# Substitutions in a nanobody against an eL8/eL30/eS12/Gadd45 domain protein

The starting design is a 116-residue nanobody set against a mostly helical surface of its target, a ribosomal protein eL8/eL30/eS12/Gadd45 domain-containing protein from the Terrabacteria group.

Target sequence: MSIDKKDQILNLLGLATRARKIKTGEEIVISEMRRGNVKLVILSEDAAANVTKTIKNKCATYHVTLLTFATRFELGYAIGKESRVVLGIIDIGFSKKLKTMIHDFHEE

Starting design: EVQLVESGGGLVQPGRSLTLSCAASGFTLSNFEAGWYRQAPGKQRELVAAILAGVKTYADSVKGRFTISRDNAKNSIYLQMNSLRPEDTALYYCAAIFVVLGIDYWGQGTQVTVSS

Predicted starting complex, target first:
């Protein structure tokens, strides 16, 4: 079986969700960033301009890594929802692996 | 012909240990998220431990007491459960999940009962 790098990233997001290591929703993720709980923010590639600007600014303010990946529907499906624009990863182990995998995916 | 078969459950006293085994057939387990879930009567099924892409994760309630491992040559995963408590009593399921393909395979479950 040939496993696509994108699919591997989405599968890992699914596991992180079942492990209760993901927060979602703009307001919830910002609140958790303010509390120091978020280790990585993933923003969908198709996020609206106003959401993108807000999340970029907050990630800069709270010193949280921000990566862009996938559509809102791909992110939603991976975590058992219809669509999601903003994910906050609250676990360092998942965060480190996701950063590596997303960086590798984008270099190709 | 896809199967996941759990074994190793039983009745044990608090503070004792058990090892659960799960053997997969009909597919290559290492291509999937592989893990252990449990369900106590009247409760929702919860993740206990899983491994995917070299990342291991554990429920907070079992961290430091349980260890998941994988043996690719035997197409199997294991759960070492130390310092067992009455609240660990549950039906334990082996699962193999591939979210993007909409695949989840489940075993029949093996009962673990921790009681004096």
């Amino acid at each position: 079986m040939s496993i696509d790098k994108k699919d591997q990233i989405l599968n890992l997001l699914g596991l992180a969700t079942r492990a209760r290591k993901i927060k979602t929703g703009e307001e919830i993720v910002i609140s958790e960033m303010r509390r120091g709980n978020v280790k990585l923010v993933i923003l969908s590639e198709d996020a609206a301009a106003n959401v993108t600007k807000t999340i970029k600014n907050k990630c800069a303010t709270y010193h949280v890594t921000l990566l862009t990946f996938a559509t809102r529907f791909e992110l939603g499906y991976a975590i058992g929802k219809e669509s999601r624009v903003v994910l906050g990863i609250i676990d360092i182990g998942f965060s480190k692996k996701l950063k590596t995998m997303i960086h590798d995916f984008h270099e190709e | 012909e896809v199967q996941l078969v759990e074994s190793g459950g039983g009745l044990v006293q608090p503070g004792r240990s058990l090892t659960l085994s799960c053997a997969a057939s009909g597919f290559t387990l290492s291509n999937f998220e592989a893990g252990w879930y449990r369900q106590a009567p009247g409760k929702q099924r919860e993740l206990v431990a899983a491994i995917l892409a070299g990342v291991k994760t554990y429920a907070d309630s079992v961290k430091g007491r349980f260890t998941i491992s994988r043996d690719n040559a035997k197409n199997s995963i294991y759960l070492q459960m130390n310092s067992l408590r009455p609240e660990d009593t549950a039906l334990y399921y082996c699962a193999a999940i591939f979210v993007v393909l909409g695949i989840d395979y489940w075993g029949q479950g093996t009962q673990v009962t921790v009681s004096s």

All structures and binding effects here are computed rather than measured. Numbering is sequential along each chain, with no antibody scheme, and residues belong to the nanobody unless marked as the target's.

In CDR1, E33 forms a salt bridge with target R18, which also hydrogen-bonds to framework Y37. In CDR2, A50, L52, V55 and T57 cover a hydrophobic patch made of target L12, L15, A19 and F94. In CDR3, the backbones of V99 and V100 hydrogen-bond to target N11, while F98 and L101 reach the target's N-terminus.

Each step modifies the parent sequence, meaning the best design so far.

## Step 1: V100H

Problem: Does V100H favour or disfavour predicted binding?

Solution: It strongly disfavours predicted binding. V100 rests against target D7 and L10, and with histidine the nanobody cannot be placed reliably. The larger, polar ring probably fits this spot poorly.

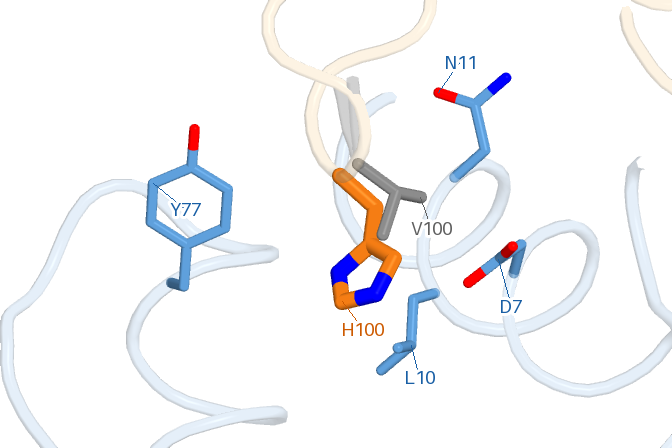
V100H beside target D7, L10, N11 and Y77, with the old side chain gray, the new one orange and target residues blue. Here and below, any dashes link polar atoms that lie close in one sampled model; the discussion ignores those that don't recur across predictions.

## Step 2: A50I

Problem: True or false: the A50I variant and the parent sequence are predicted to bind about equally.

Solution: False; the variant is predicted to bind worse. A50 touches target L15, and isoleucine leaves the binding geometry uncertain, suggesting little room for extra bulk.

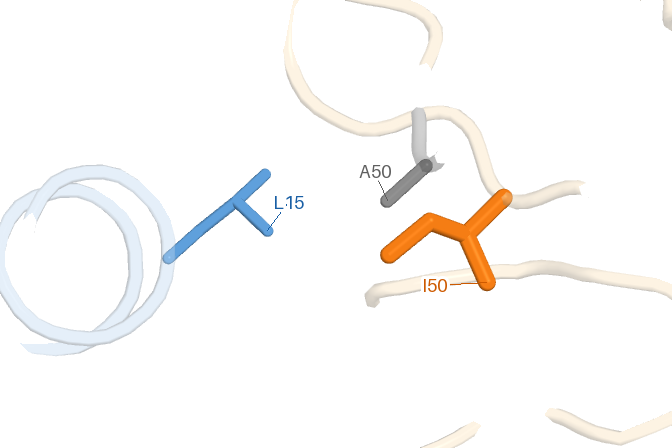
A50I beside target L15.

## Step 3: V100K

Problem: Is it correct that V100K outperforms the parent sequence in modelled binding?

Solution: Incorrect; it underperforms. No dependable complex emerges. Although lysine could in principle pair with target D7, it may be a poor replacement for valine against hydrophobic target L10.

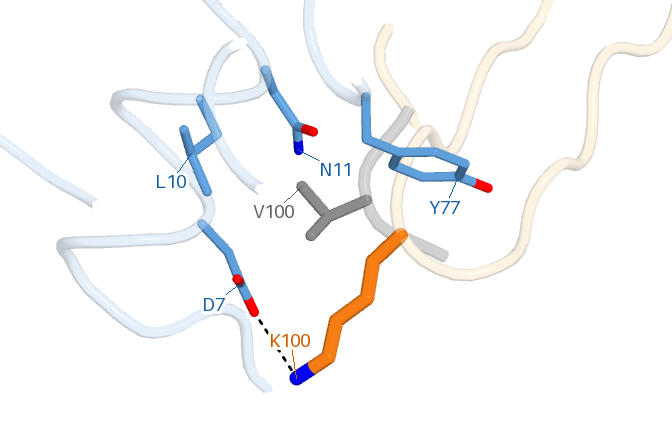
V100K near target D7, L10, N11 and Y77.

## Step 4: A53Q

Problem: Comment on whether A53Q favours or disfavours computed binding.

Solution: It favours computed binding and is carried forward. In CDR2, A53 only grazes target K97. Glutamine lies against target Q8 and M101 and gains a backbone hydrogen bond to target K97. Its longer reach apparently outweighs F98 losing contact with target M1.

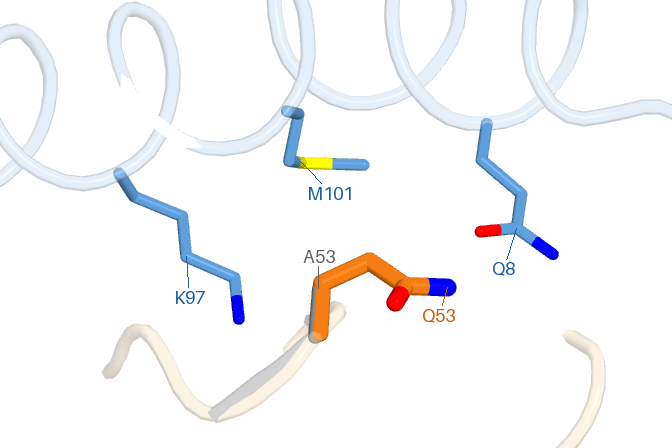
A53Q with target Q8, K97 and M101.

## Step 5: F98Y and V99I

Problem: True or false: F98Y with V99I leaves predicted binding about the same.

Solution: False; predicted binding improves, and both enter the parent sequence. F98 contacts target I3 and N11, whereas tyrosine, with its added hydroxyl, meets and hydrogen-bonds to target D7. I99 keeps the backbone bond and the contact with target A78, adding packing against target N11, G14 and Y77. L52 loses touch with target L15. This step alone cannot divide the credit.

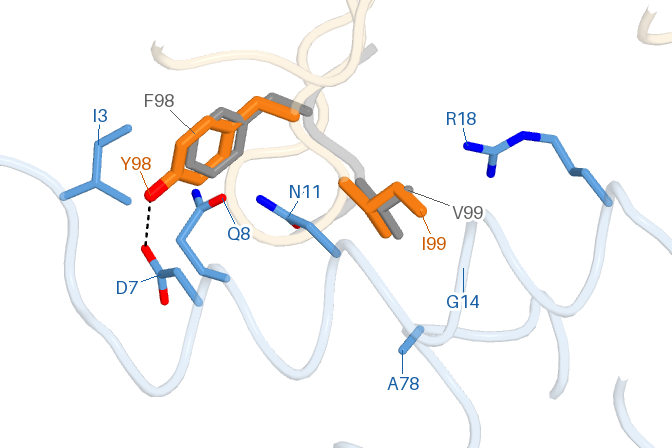
F98Y and V99I among target I3, D7, N11, G14 and A78.

## Step 6: L101R

Problem: Is the L101R variant expected to outperform the parent sequence?

Solution: Yes; it is expected to bind better and is kept. L101 by now has no stable partner, while arginine forms salt bridges with target D4 and D7. Matching this acidic patch likely explains the gain, even as I99 loses target Y77.

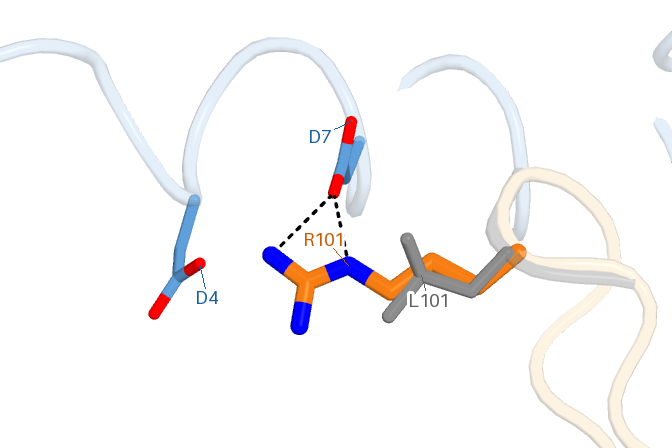
L101R with target D4 and D7.

## Step 7: I99T

Problem: Does I99T favour or disfavour modelled binding?

Solution: It heavily disfavours modelled binding. I99 sits against target G14 and A78, and the threonine variant has no trustworthy placement. A hydroxyl is probably costly to bury on this nonpolar surface.

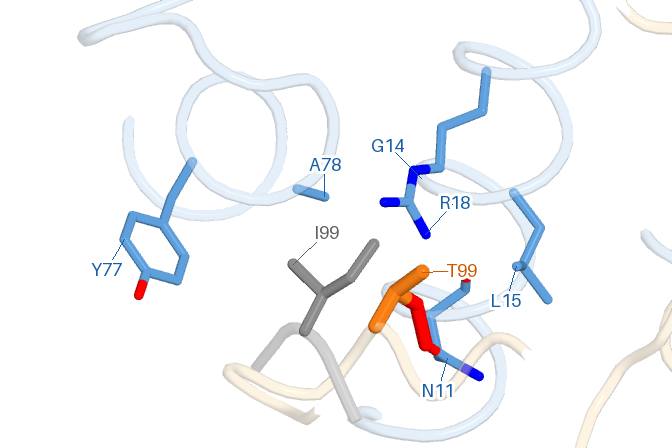
I99T near target N11, G14, Y77 and A78.

## Step 8: Y98F

Problem: True or false: the Y98F variant matches the parent sequence in predicted binding.

Solution: False; it is predicted to bind worse. Phenylalanine still touches target D7 and N11 but cannot hydrogen-bond to the aspartate. I99 also loses target G14, and R101 its bridge to target D4. Since only the hydroxyl is removed, this supports a role for it in step 5.

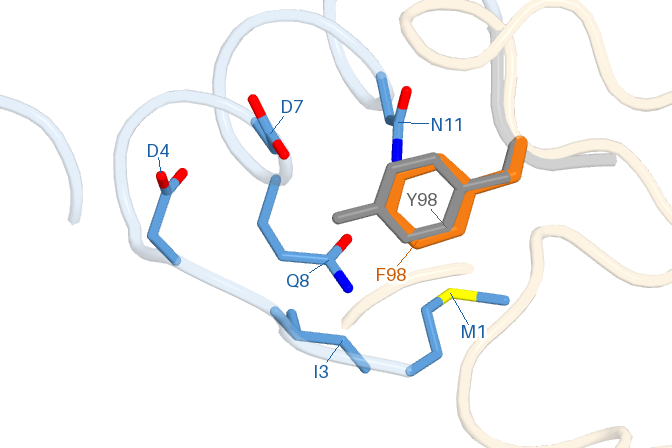
Y98F near target D4, D7, Q8 and N11.

## Step 9: N31L and Q53E

Problem: Is it correct that N31L with Q53E improves computed binding?

Solution: Incorrect; computed binding is on par, and the parent sequence stays. In CDR1, L31 keeps the asparagine's backbone hydrogen bond to target Q8 and adds contact with target M1 and I3. E53 retains glutamine's contacts and adds target K97. F32, Y98 and R101 also reach target M1, but R101 loses its bridge to target D4. The changes may cancel, or packing at the target's N-terminus may be worth little.

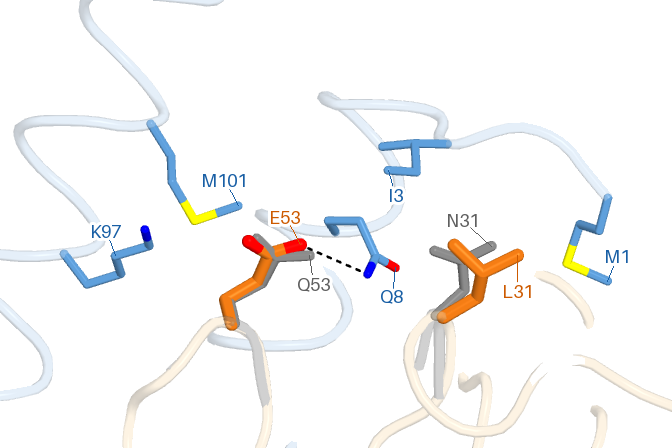
N31L and Q53E with target M1, I3, Q8, K97 and M101.

## Step 10: L52N and Q53A

Problem: Comment on how L52N with Q53A affects predicted binding.

Solution: The pair disfavours predicted binding. Position 52 keeps target L12 but loses target N11, and position 53 keeps target M101 but loses target Q8. The bridge from R101 to target D4 also goes, while contacts with target M1 appear. Step 4 suggests that removing glutamine contributes, but the share of L52N is unknown.

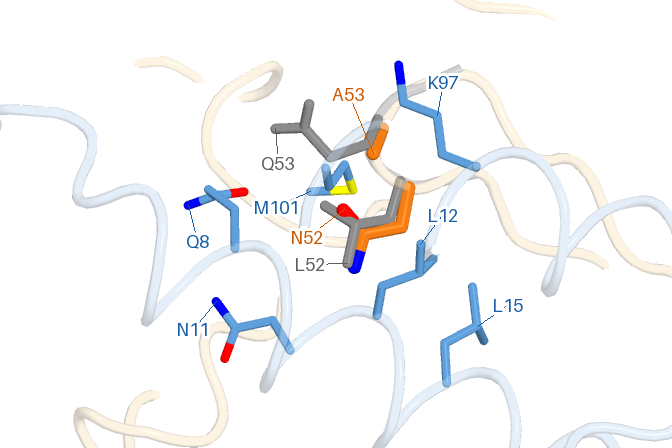
L52N and Q53A with target Q8, N11, L12 and M101.

## Step 11: N31T and A50L

Problem: True or false: N31T with A50L leaves modelled binding about equal.

Solution: False; modelled binding is far worse. T31 keeps the backbone bond to target Q8, and L50 still touches target L15. However, Y37 loses its hydrogen bond to target R18, L47 leaves target A19, and Q53 stops packing against target Q8. Leucine may wedge the surfaces apart, consistent with step 2, though it is not tested alone.

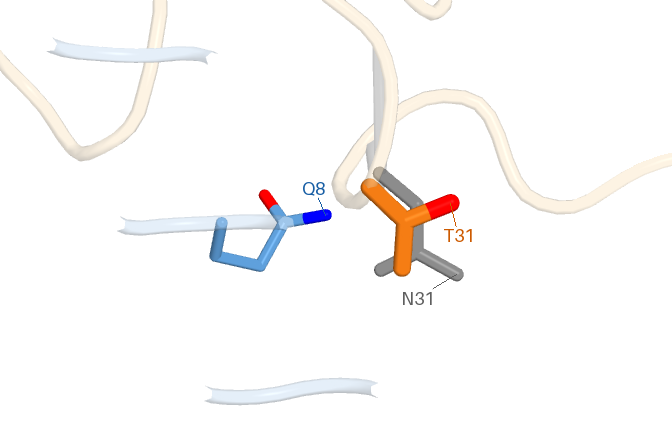
N31T beside target Q8.

## Step 12: V55K

Problem: Is V55K predicted to outperform the parent sequence?

Solution: No; it is predicted to underperform by a wide margin. V55 nestles among target L12, F94 and K97, whereas lysine touches target G93 and F94. T57 loses target A19, although Q53 gains a backbone bond to target K97. Lost hydrophobic packing and a positive charge near that target lysine are plausible causes.

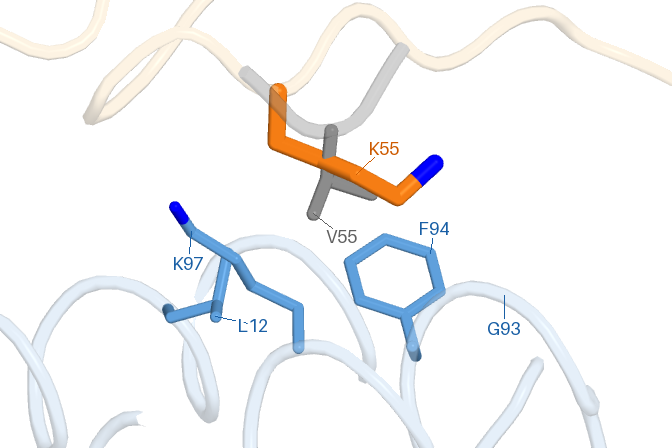
V55K among target L12, G93, F94 and K97.

## Step 13: A34V and I99V

Problem: Do A34V and I99V together favour or disfavour computed binding?

Solution: They favour computed binding, and both are carried forward. Position 34, in CDR1, has no lasting target contact with either side chain. V99 keeps the backbone bond and target A78, trading packing against target G14 for target N11. These contacts do not clearly explain the gain, and neither substitution is isolated.

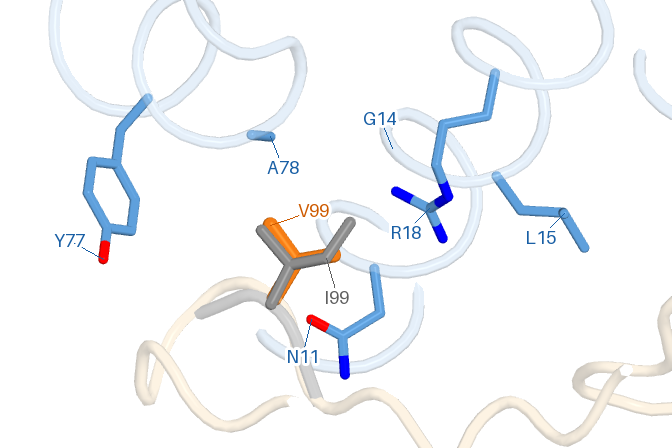
I99V near target N11, G14, Y77 and A78.

## Step 14: N31I and Y98F

Problem: True or false: the variant with N31I and Y98F is expected to bind about as well as the parent sequence.

Solution: False; it is expected to bind worse. I31 adds contact with target M1 and I3, while F98 gives up the hydrogen bond to target D7. Given step 8, the missing hydroxyl is the likelier cause.

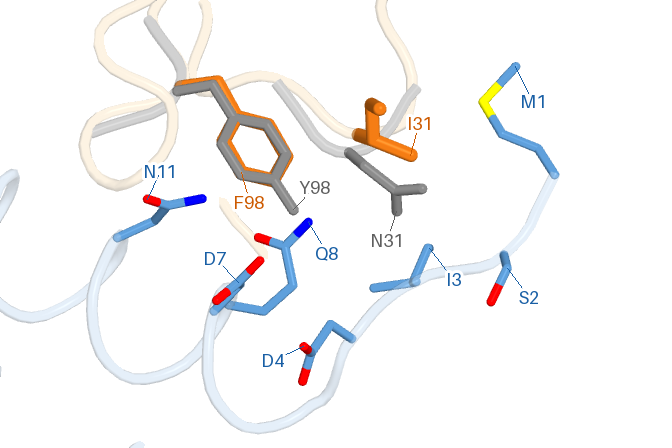
N31I and Y98F with target M1, I3, D7, Q8 and N11.

## Step 15: T57M and V99S

Problem: Is it correct that T57M with V99S improves modelled binding?

Solution: Incorrect; modelled binding is much poorer. T57 lies against target L15, A19 and F94, and V99 against target N11 and A78. The variant finds no convincing bound arrangement. Polar serine recalls step 7, but the longer methionine could also crowd its site.

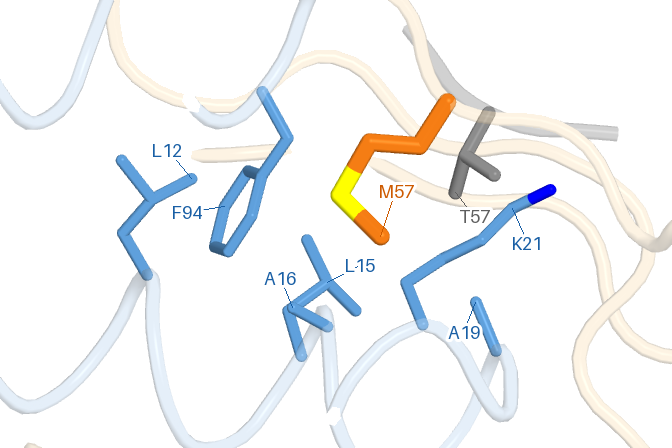
T57M near target L15, A19, K21 and F94.

## Step 16: E33F

Problem: Does E33F favour or disfavour predicted binding?

Solution: It sharply disfavours predicted binding. Phenylalanine touches target L15 and R18 but cannot form the salt bridge, and Y37 loses its bond to that arginine too. Q53 and T57 lose some packing, while Y98 gains a hydrogen bond to target Q8. Depriving target R18 of its polar partners probably dominates.

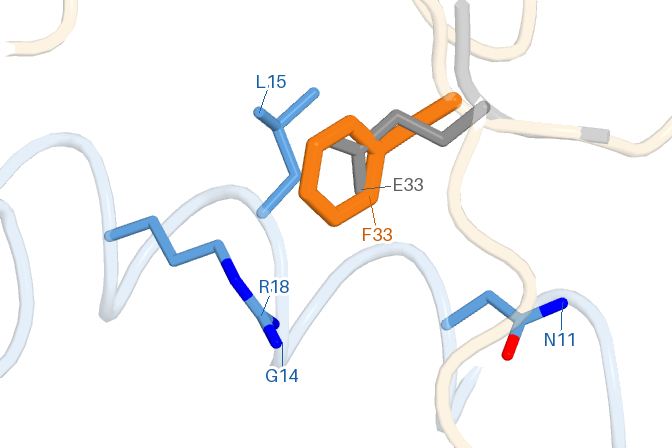
E33F with target N11, G14, L15 and R18.

## Step 17: E33W and Q53D

Problem: True or false: E33W with Q53D leaves computed binding about unchanged.

Solution: False; computed binding is far worse, and the complex is too uncertain to assign contacts. Tryptophan removes the charge that pairs with target R18, as in step 16, and aspartate may be too short to reach target Q8 and M101 as glutamine does.

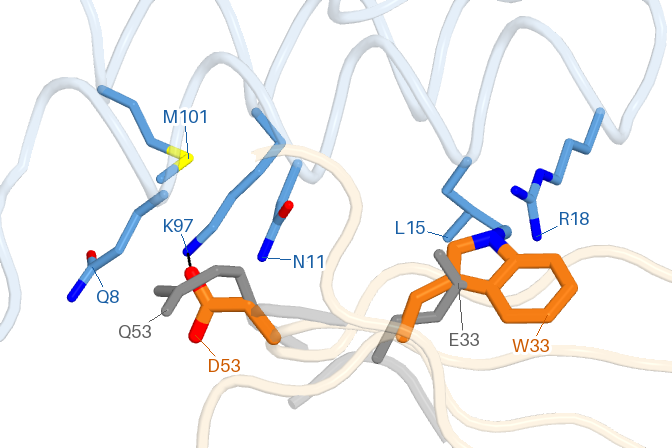
E33W and Q53D with target Q8, L15, R18 and M101.

## Step 18: V100N and G102M

Problem: Is V100N with G102M predicted to outperform the parent sequence?

Solution: No; it is predicted to fall far short. N100 keeps the backbone bond to target N11 and gains a hydrogen bond to target D7, but leaves target L10. Y98 gains a bond to target Q8, while V99 loses its packing against target N11 and A78. Position 102 only brushes target Y77 either way. The new polar bonds seem not to replace the lost packing, though removing glycine could also strain CDR3.

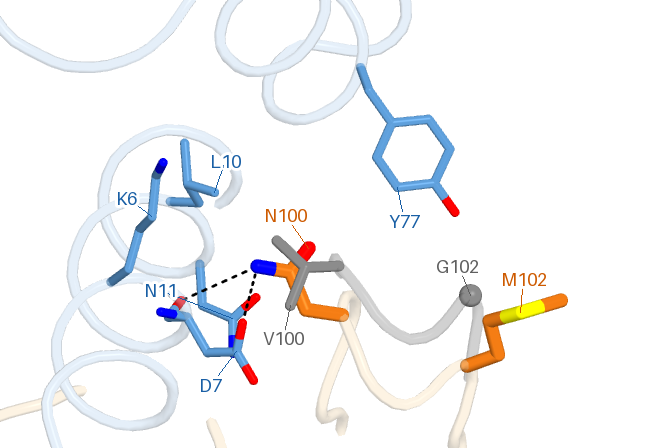
V100N and G102M near target D7, L10, N11 and Y77.

## The design with A34V, A53Q, F98Y and L101R

The best design comes from step 13 and is predicted to bind far better than the start. Position 99 is back to valine. The interface is modelled with confidence, although framework K63 lies near the like charge of target K21.

Final sequence: EVQLVESGGGLVQPGRSLTLSCAASGFTLSNFEVGWYRQAPGKQRELVAAILQGVKTYADSVKGRFTISRDNAKNSIYLQMNSLRPEDTALYYCAAIYVVRGIDYWGQGTQVTVSS

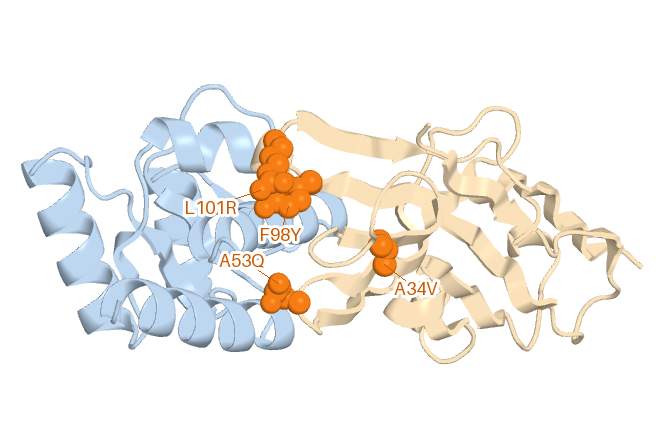
The whole final complex, with the target pale blue, the nanobody pale orange and side chains that differ from the start as orange spheres.

## What this target wants from a binder

The predictions favour matched polar partners around a closely fitted hydrophobic centre. Acidic E33 and the Y37 hydroxyl hold target R18. The Y98 hydroxyl and basic R101 engage target D7. A long polar side chain at 53 reaches target Q8 and M101, with glutamine favoured over alanine and glutamate tolerated alongside N31L.

In the centre, they favour small A50 against target L15 and compact, nonpolar valines at 55, 99 and 100, with the CDR3 backbone bonded to target N11. Isoleucine also serves at 99. L52, T57 and V34 belong to the best design, but none is tested alone.

The predictions argue against bulk at 50, aromatic rings at 33, lysine at 55, polar side chains at 99 or 100, and removing the hydroxyl at 98. Extra contact with target M1 and I3 brings no predicted gain in the combinations tried.